A nanobody at the helix and strand surface of CheY

A phenylalanine on a strand of the chemotaxis protein CheY, from Azospirillaceae, offers its ring to the nanobody studied here, in a site bordered by helices and loops. All structures are models, and whether a mutation helps or hurts binding comes from computation, with no measurement to confirm it.

Target: MPVAESVRVICVDDQESMLRLHRYAFAQLGIKMVTECTSAAAALEAVRSSDFHLMTLDWNMPGTDGLTLFKMLRGNPKTAKLPIVMVTGNAEEHSVKTAIAAGVRLFLKKPVAVKDLKIRVEAAIGKLT

Starting nanobody: QVQLQESGGGLVQPGGSLRLSCAASGDISGVLQVGWYRQAPGHQRELVAVKIVGVGAFYTESVKGRFTISRDNARKMVYLQMNSLKPEDTAVYYCNAVKVNPRGFYEDAEEYWGQGTQVTVSS

Predicted starting complex, target first:
Amino acid sequence: MPVAESVRVICVDDQESMLRLHRYAFAQLGIKMVTECTSAAAALEAVRSSDFHLMTLDWNMPGTDGLTLFKMLRGNPKTAKLPIVMVTGNAEEHSVKTAIAAGVRLFLKKPVAVKDLKIRVEAAIGKLT
Amino acid sequence: QVQLQESGGGLVQPGGSLRLSCAASGDISGVLQVGWYRQAPGHQRELVAVKIVGVGAFYTESVKGRFTISRDNARKMVYLQMNSLKPEDTAVYYCNAVKVNPRGFYEDAEEYWGQGTQVTVSS
């Protein structure tokens, strides 16, 4: 069972206000090592230069969107098995079907609530201690 | 391990209704996604409905407004209420569950499938 203080997370969302909400929610779980990225490019550089235990990934981002970034990460051996929680607003049915077909298995609906985040984190990396 | 068993299929006239049930056994902790797929002869298996914990239920276009997926965790059941059935809904229907298992810090997801239940809609 992972110790929350040792967990390193990366949060990807083009909106800094959403990144602050994610950091706060993780802090409520005892996860303090949070890297914030506002673009797919920043996220790719961060995962290249550091190791992470979990990513939260916003779907709707300008430029390279979250699903495109997800596919890129799954195609890279270093990150192919990185747990990724796809964060979505009011997603349309065809978008959810496309994400499932692409291999997305963990979803979180905005606004991010601590209880909902905990469920996905623990499914992805085990119960926190 | 999760085992899934469908029931409730059968023969029904156009415009009729059926309720499919899927009984799960085993450890369903970590099952955050359940769904129904269908396969008609000569076609690929297609997603009909999916329910994602904390997110919602989603449907393929041809069944929206007619089908409803629901889940009862206490009874380990998944349901598909099928109303206003049409001949094109004729298929074998499969229950699906996706379980995410932690394996250290690597994402590991297992998909479980039932054996299928036949739904036939004909006049």

Numbering is sequential along each chain and follows no antibody scheme. The nanobody's CDR2 meets target F107, V96 and I100, while CDR3 stretches from target R105 and L106 toward P2, H53 and I125. Each step mutates the incumbent, the best design so far, and is compared with it.

V55G with F105E is predicted to weaken binding greatly. In the starting design, V55 of CDR2 rests on target F107 and L108, and F105 of CDR3 on target P2, H53 and I125. The variant cannot be placed reliably, so its contacts are unknown. Removing one nonpolar side chain and charging the other could each be costly.

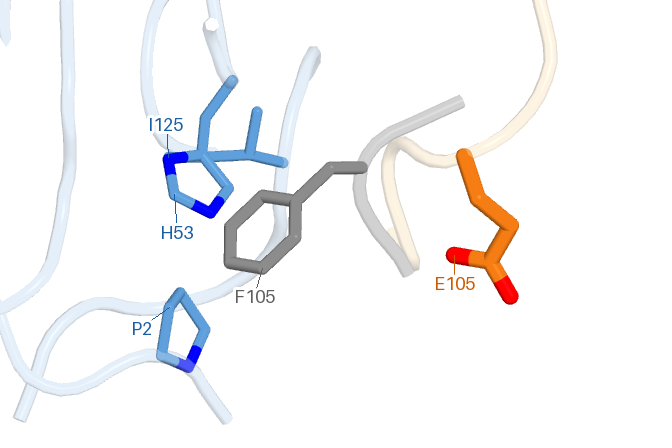
Nanobody F105E near target P2, H53 and I125, with the old side chain gray, the new one orange and target residues blue. Throughout, dashed lines are the polar contacts of just the one model drawn; only those that persist from model to model count as bonds in the text.

E107Y, in CDR3, is computed to be favorable. The glutamate forms a salt bridge with target R74, hydrogen bonds to the backbone at K81 and I84, and touches P83. Tyrosine gives up the polar bonds and lies against target P83, R105, L106 and A124. Elsewhere, nanobody P102 gains target A123, while L32 and V98 lose their partners. Burying a ring probably repays more than bonds that must compete with water. This variant becomes the incumbent.

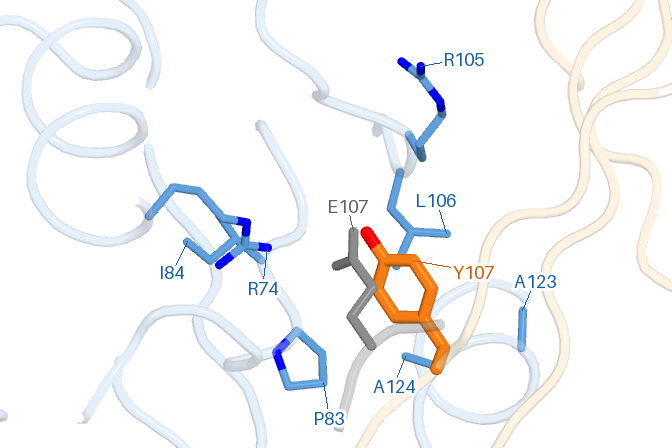
Nanobody E107Y among target R74, P83, R105, L106 and A124.

G30N with F105Y leaves predicted binding about the same. Position 30, in CDR1, has no lasting contact in either form, and tyrosine meets target P2, H53 and I125 as phenylalanine does. Neither mutation is kept.

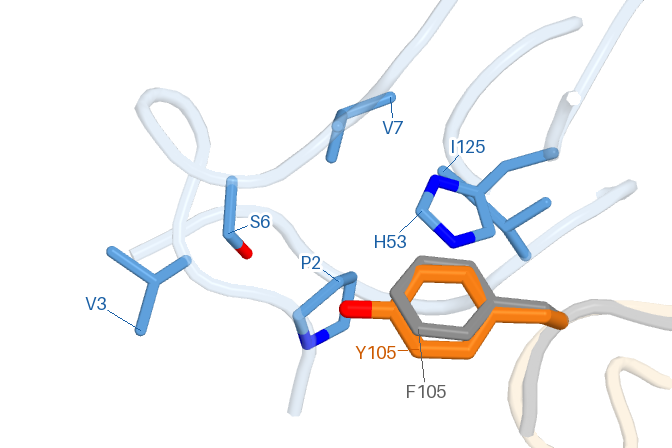
Nanobody F105Y beside target P2, H53 and I125.

Y106S is predicted to weaken binding. This CDR3 tyrosine leans on target K81, whereas serine only grazes K81, P83 and A124. Nanobody L32 regains target I119, but Y107 loses target R105. The ring probably both covers the lysine's hydrocarbon stem and steadies its neighbor, and it stays.

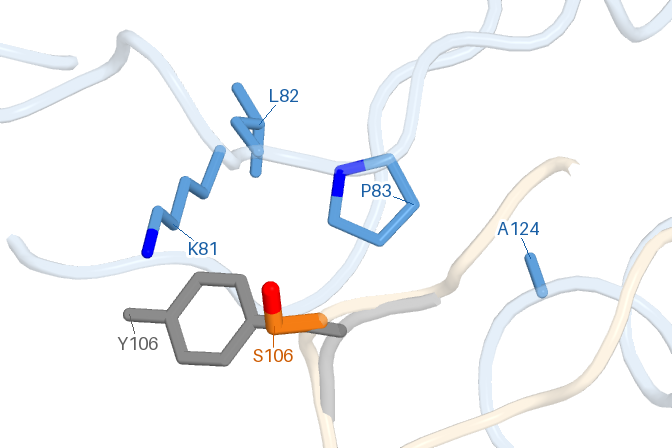
Nanobody Y106S near target K81, P83 and A124.

The combination of V50S and F105L is computed to be strongly unfavorable. V50 in CDR2 sits against target I100, which serine hardly reaches. Leucine at 105 retains target H53 but loses P2 and I125. Both mutations reduce nonpolar contact, so the blame cannot be divided, and both are dropped.

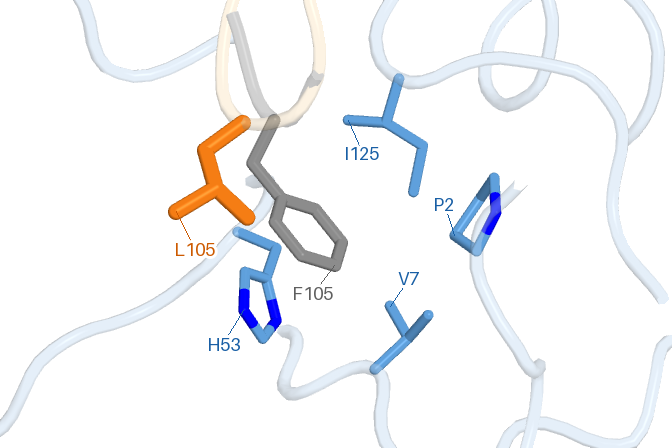
Nanobody F105L with target P2, H53 and I125.

V50T with G104D is also predicted to weaken binding. Threonine has valine's shape but replaces a methyl with a hydroxyl, and its contact with target I100 is faint. In CDR3, G104 brushes target A124 and I125, and aspartate merely brushes M1, P2 and I125, forming no salt bridge. Nanobody Y106 also loses target K81. Added polarity apparently goes unrewarded, and the incumbent stands.

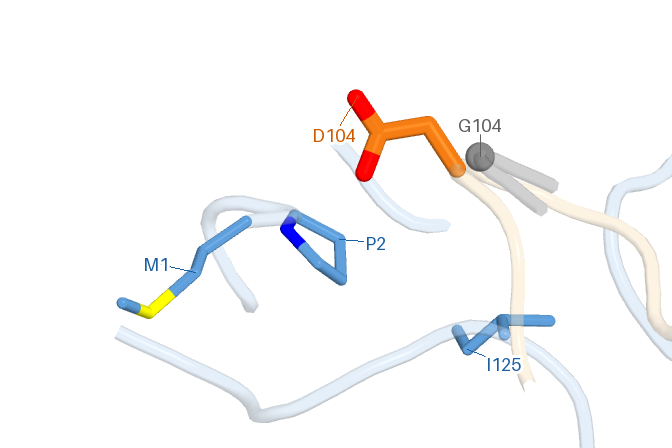
Nanobody G104D near target M1, P2 and I125.

Together, G30N and V100L are predicted to strengthen binding. Asparagine at 30 now reaches target A123, and leucine at 100 in CDR3 keeps valine's partners, target L106 and A123. Nanobody L32 recovers target I119, although P102 loses A123 and A109 loses R105. The larger leucine may fill the space better and help seat CDR1, since N30 found no partner alongside valine. That remains an inference, and both mutations are carried forward.

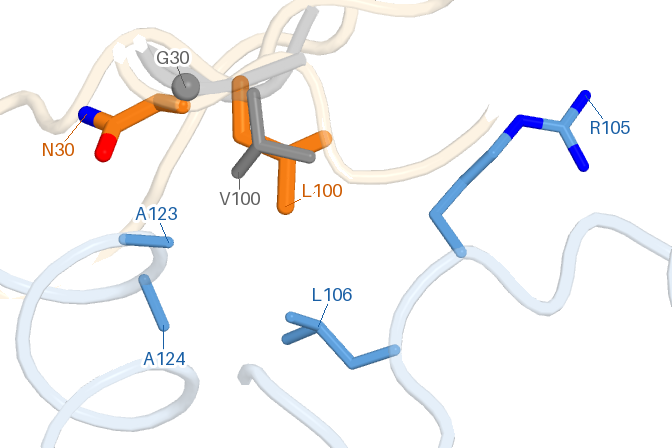
Nanobody V100L and G30N around target L106 and A123.

F105Y alone makes no appreciable difference to predicted binding. The ring again contacts target P2, H53 and I125, and the added hydroxyl appears tolerated without contributing. The incumbent keeps phenylalanine.

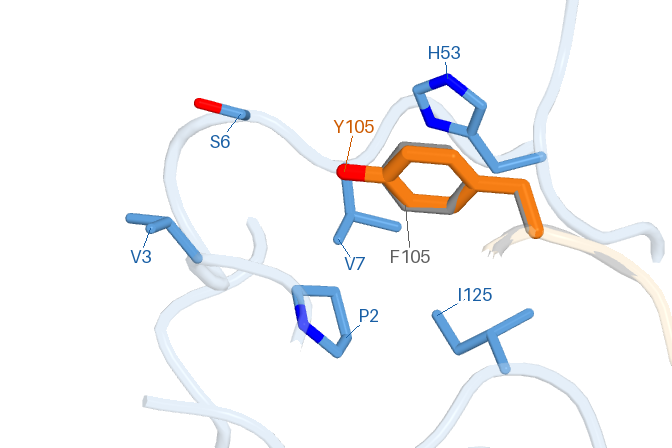
Nanobody F105Y against target P2, H53 and I125.

V55Q with Y107F is computed to be unfavorable. Valine at 55 now touches only target F107, while glutamine adds L108 and K109 and hydrogen bonds to T88 and the K109 backbone. Phenylalanine at 107 keeps the tyrosine's partners, and nanobody A109 regains target R105. These contacts do not explain the loss. Dehydrating the glutamine or removing the tyrosine hydroxyl might be responsible, and neither mutation is retained.

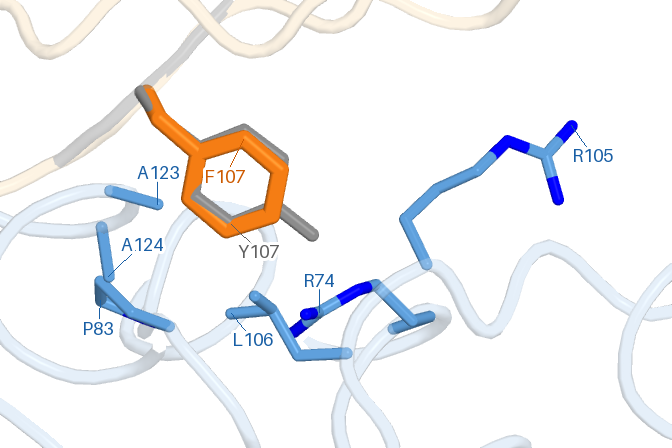
Nanobody Y107F among target P83, R105, L106 and A124.

The CDR1 pair S29T and Q33I is predicted to strengthen binding. Position 29 stays without a steady partner. At 33, glutamine's contact with target I100 gives way to isoleucine's with target R105 and F107. A branched hydrocarbon suits an aromatic ring and an arginine's stem, making Q33I the likelier contributor, though it is not tested alone. Both join the incumbent.

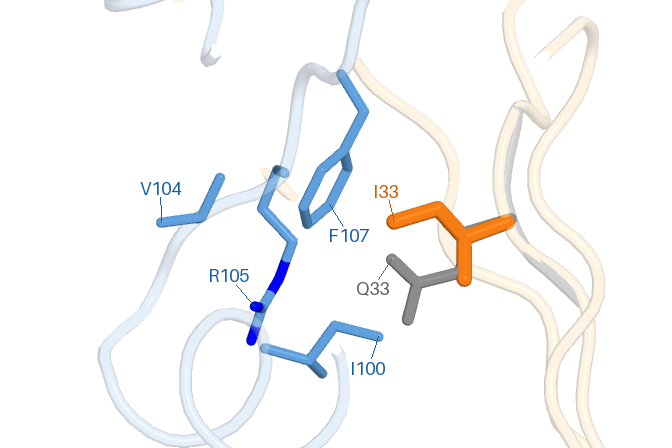
Nanobody Q33I between target I100, R105 and F107.

Reverting with I33Q and Y107E is computed to be strongly unfavorable. Glutamine returns to target I100, and glutamate recovers its salt bridge to target R74 and its backbone bonds. Both abandon target R105, along with F107 in the first case and L106 and A124 in the second. Covering this strand seems worth more than the restored polar bonds, so the incumbent is unchanged.

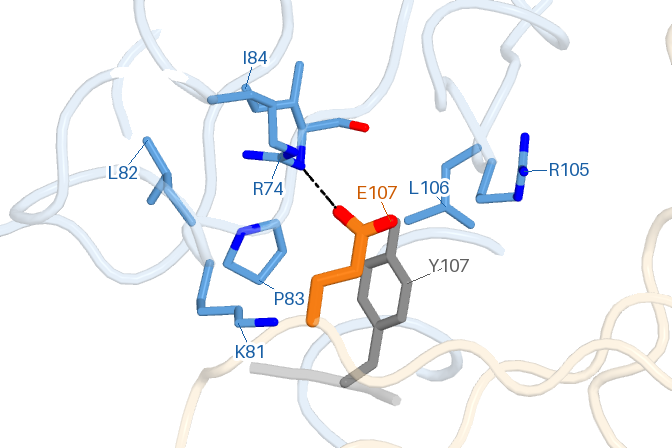
Nanobody Y107E with target R74, K81, P83, I84, R105 and L106.

P102F with F105Y is predicted to weaken binding sharply. Phenylalanine at 102 touches target I125 and G126, as the proline does. Tyrosine at 105 keeps target P2 and H53 and hydrogen bonds to S6, but loses I125. Because F105Y alone was neutral, suspicion falls on replacing the proline, whose rigid ring may shape CDR3. Both are discarded.

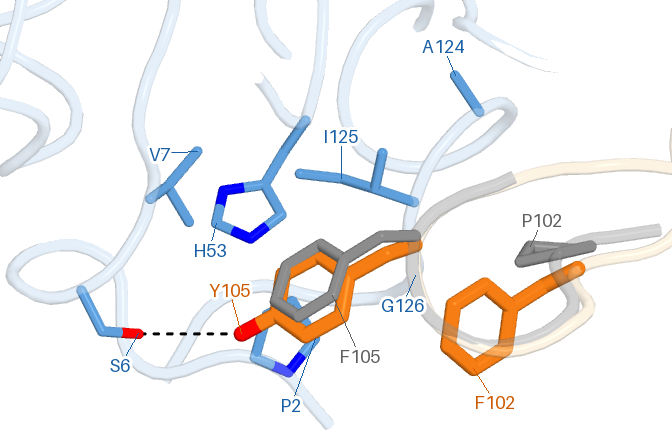
Nanobody P102F and F105Y near target P2, S6, H53, I125 and G126.

N30G with Y107E is computed to be unfavorable. Glycine loses target A123, and glutamate again exchanges the tyrosine's packing for the R74 salt bridge and backbone bonds. Nanobody T60 gains a hydrogen bond to target K97, and V98 and A109 reach target R105, yet the incumbent prevails. The penalty is milder than when Y107E accompanied I33Q, suggesting that I33 matters more than N30.

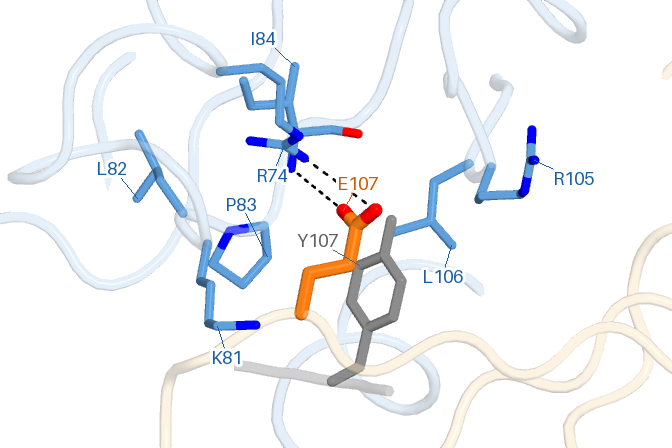
Nanobody Y107E beside target R74, P83, R105 and L106.

L32F with F105W is predicted to weaken binding. In CDR1, phenylalanine adds target L106 and A123 to leucine's contact with I119. Tryptophan keeps target P2 and H53, adds V7, and meets I125 through a backbone hydrogen bond in place of packing. Meanwhile nanobody L100 shifts from target A123 to R105, and P102 from I125 to A123. The bulkier rings may displace well-seated neighbors, and neither is adopted.

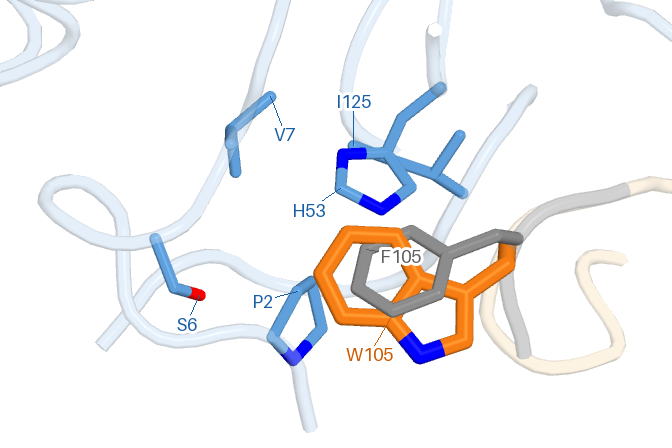
Nanobody F105W with target P2, V7, H53 and I125.

F58L with P102L is computed to be strongly unfavorable. In the incumbent, F58 of CDR2 lies on target E93 and V96, and P102 on target I125 and G126. No dependable pose emerges for the variant. The result fits a structural role for the proline, but losing the aromatic ring could matter as much. The incumbent remains.

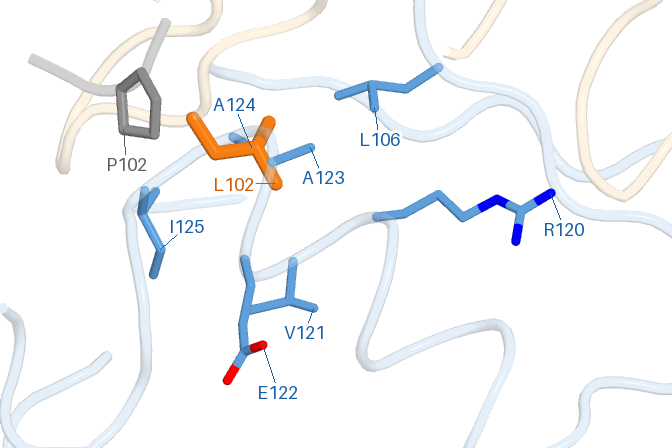
Nanobody P102L, laid onto the incumbent's pose, near target A123, A124 and I125.

The best design overall carries S29T, G30N, Q33I, V100L and E107Y. It is predicted to bind far more strongly than the starting nanobody, with a confidently modelled interface.

Final nanobody: QVQLQESGGGLVQPGGSLRLSCAASGDITNVLIVGWYRQAPGHQRELVAVKIVGVGAFYTESVKGRFTISRDNARKMVYLQMNSLKPEDTAVYYCNAVKLNPRGFYYDAEEYWGQGTQVTVSS

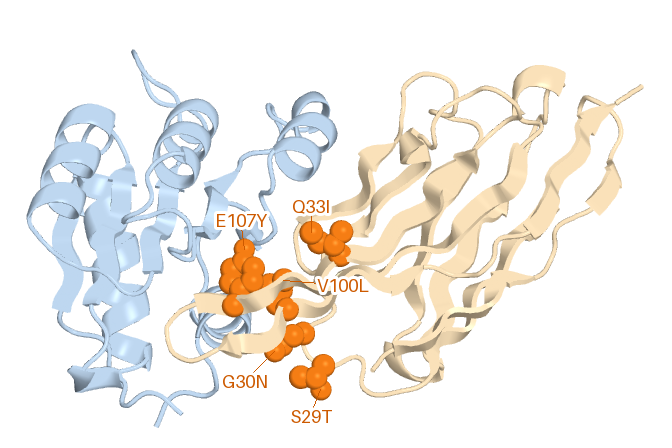
The final complex, with CheY pale blue, the nanobody pale orange and side chains that differ from the start as orange spheres.

For this target, the predictions favor nonpolar coverage of the strand from R105 to F107 and the helix around A123. On the nanobody, that means tyrosine at 107 and, with less certain individual credit, isoleucine at 33 and leucine at 100 paired with asparagine at 30. They favor phenylalanine or tyrosine at 105 against target P2, H53 and I125, tyrosine at 106 over target K81, and proline at 102. Nanobody L32, V50, V55 and F58 supply further nonpolar contact, and E111 keeps an untested salt bridge to target R105.

The clearest things to avoid are glutamate at nanobody 107, despite its salt bridge, and serine at 106. Paired mutations also caution against polar residues at 50, replacing P102, extra bulk at 32, and glutamate, leucine or tryptophan at 105. In these models, close-fitting nonpolar side chains generally serve better than additional polar bonds.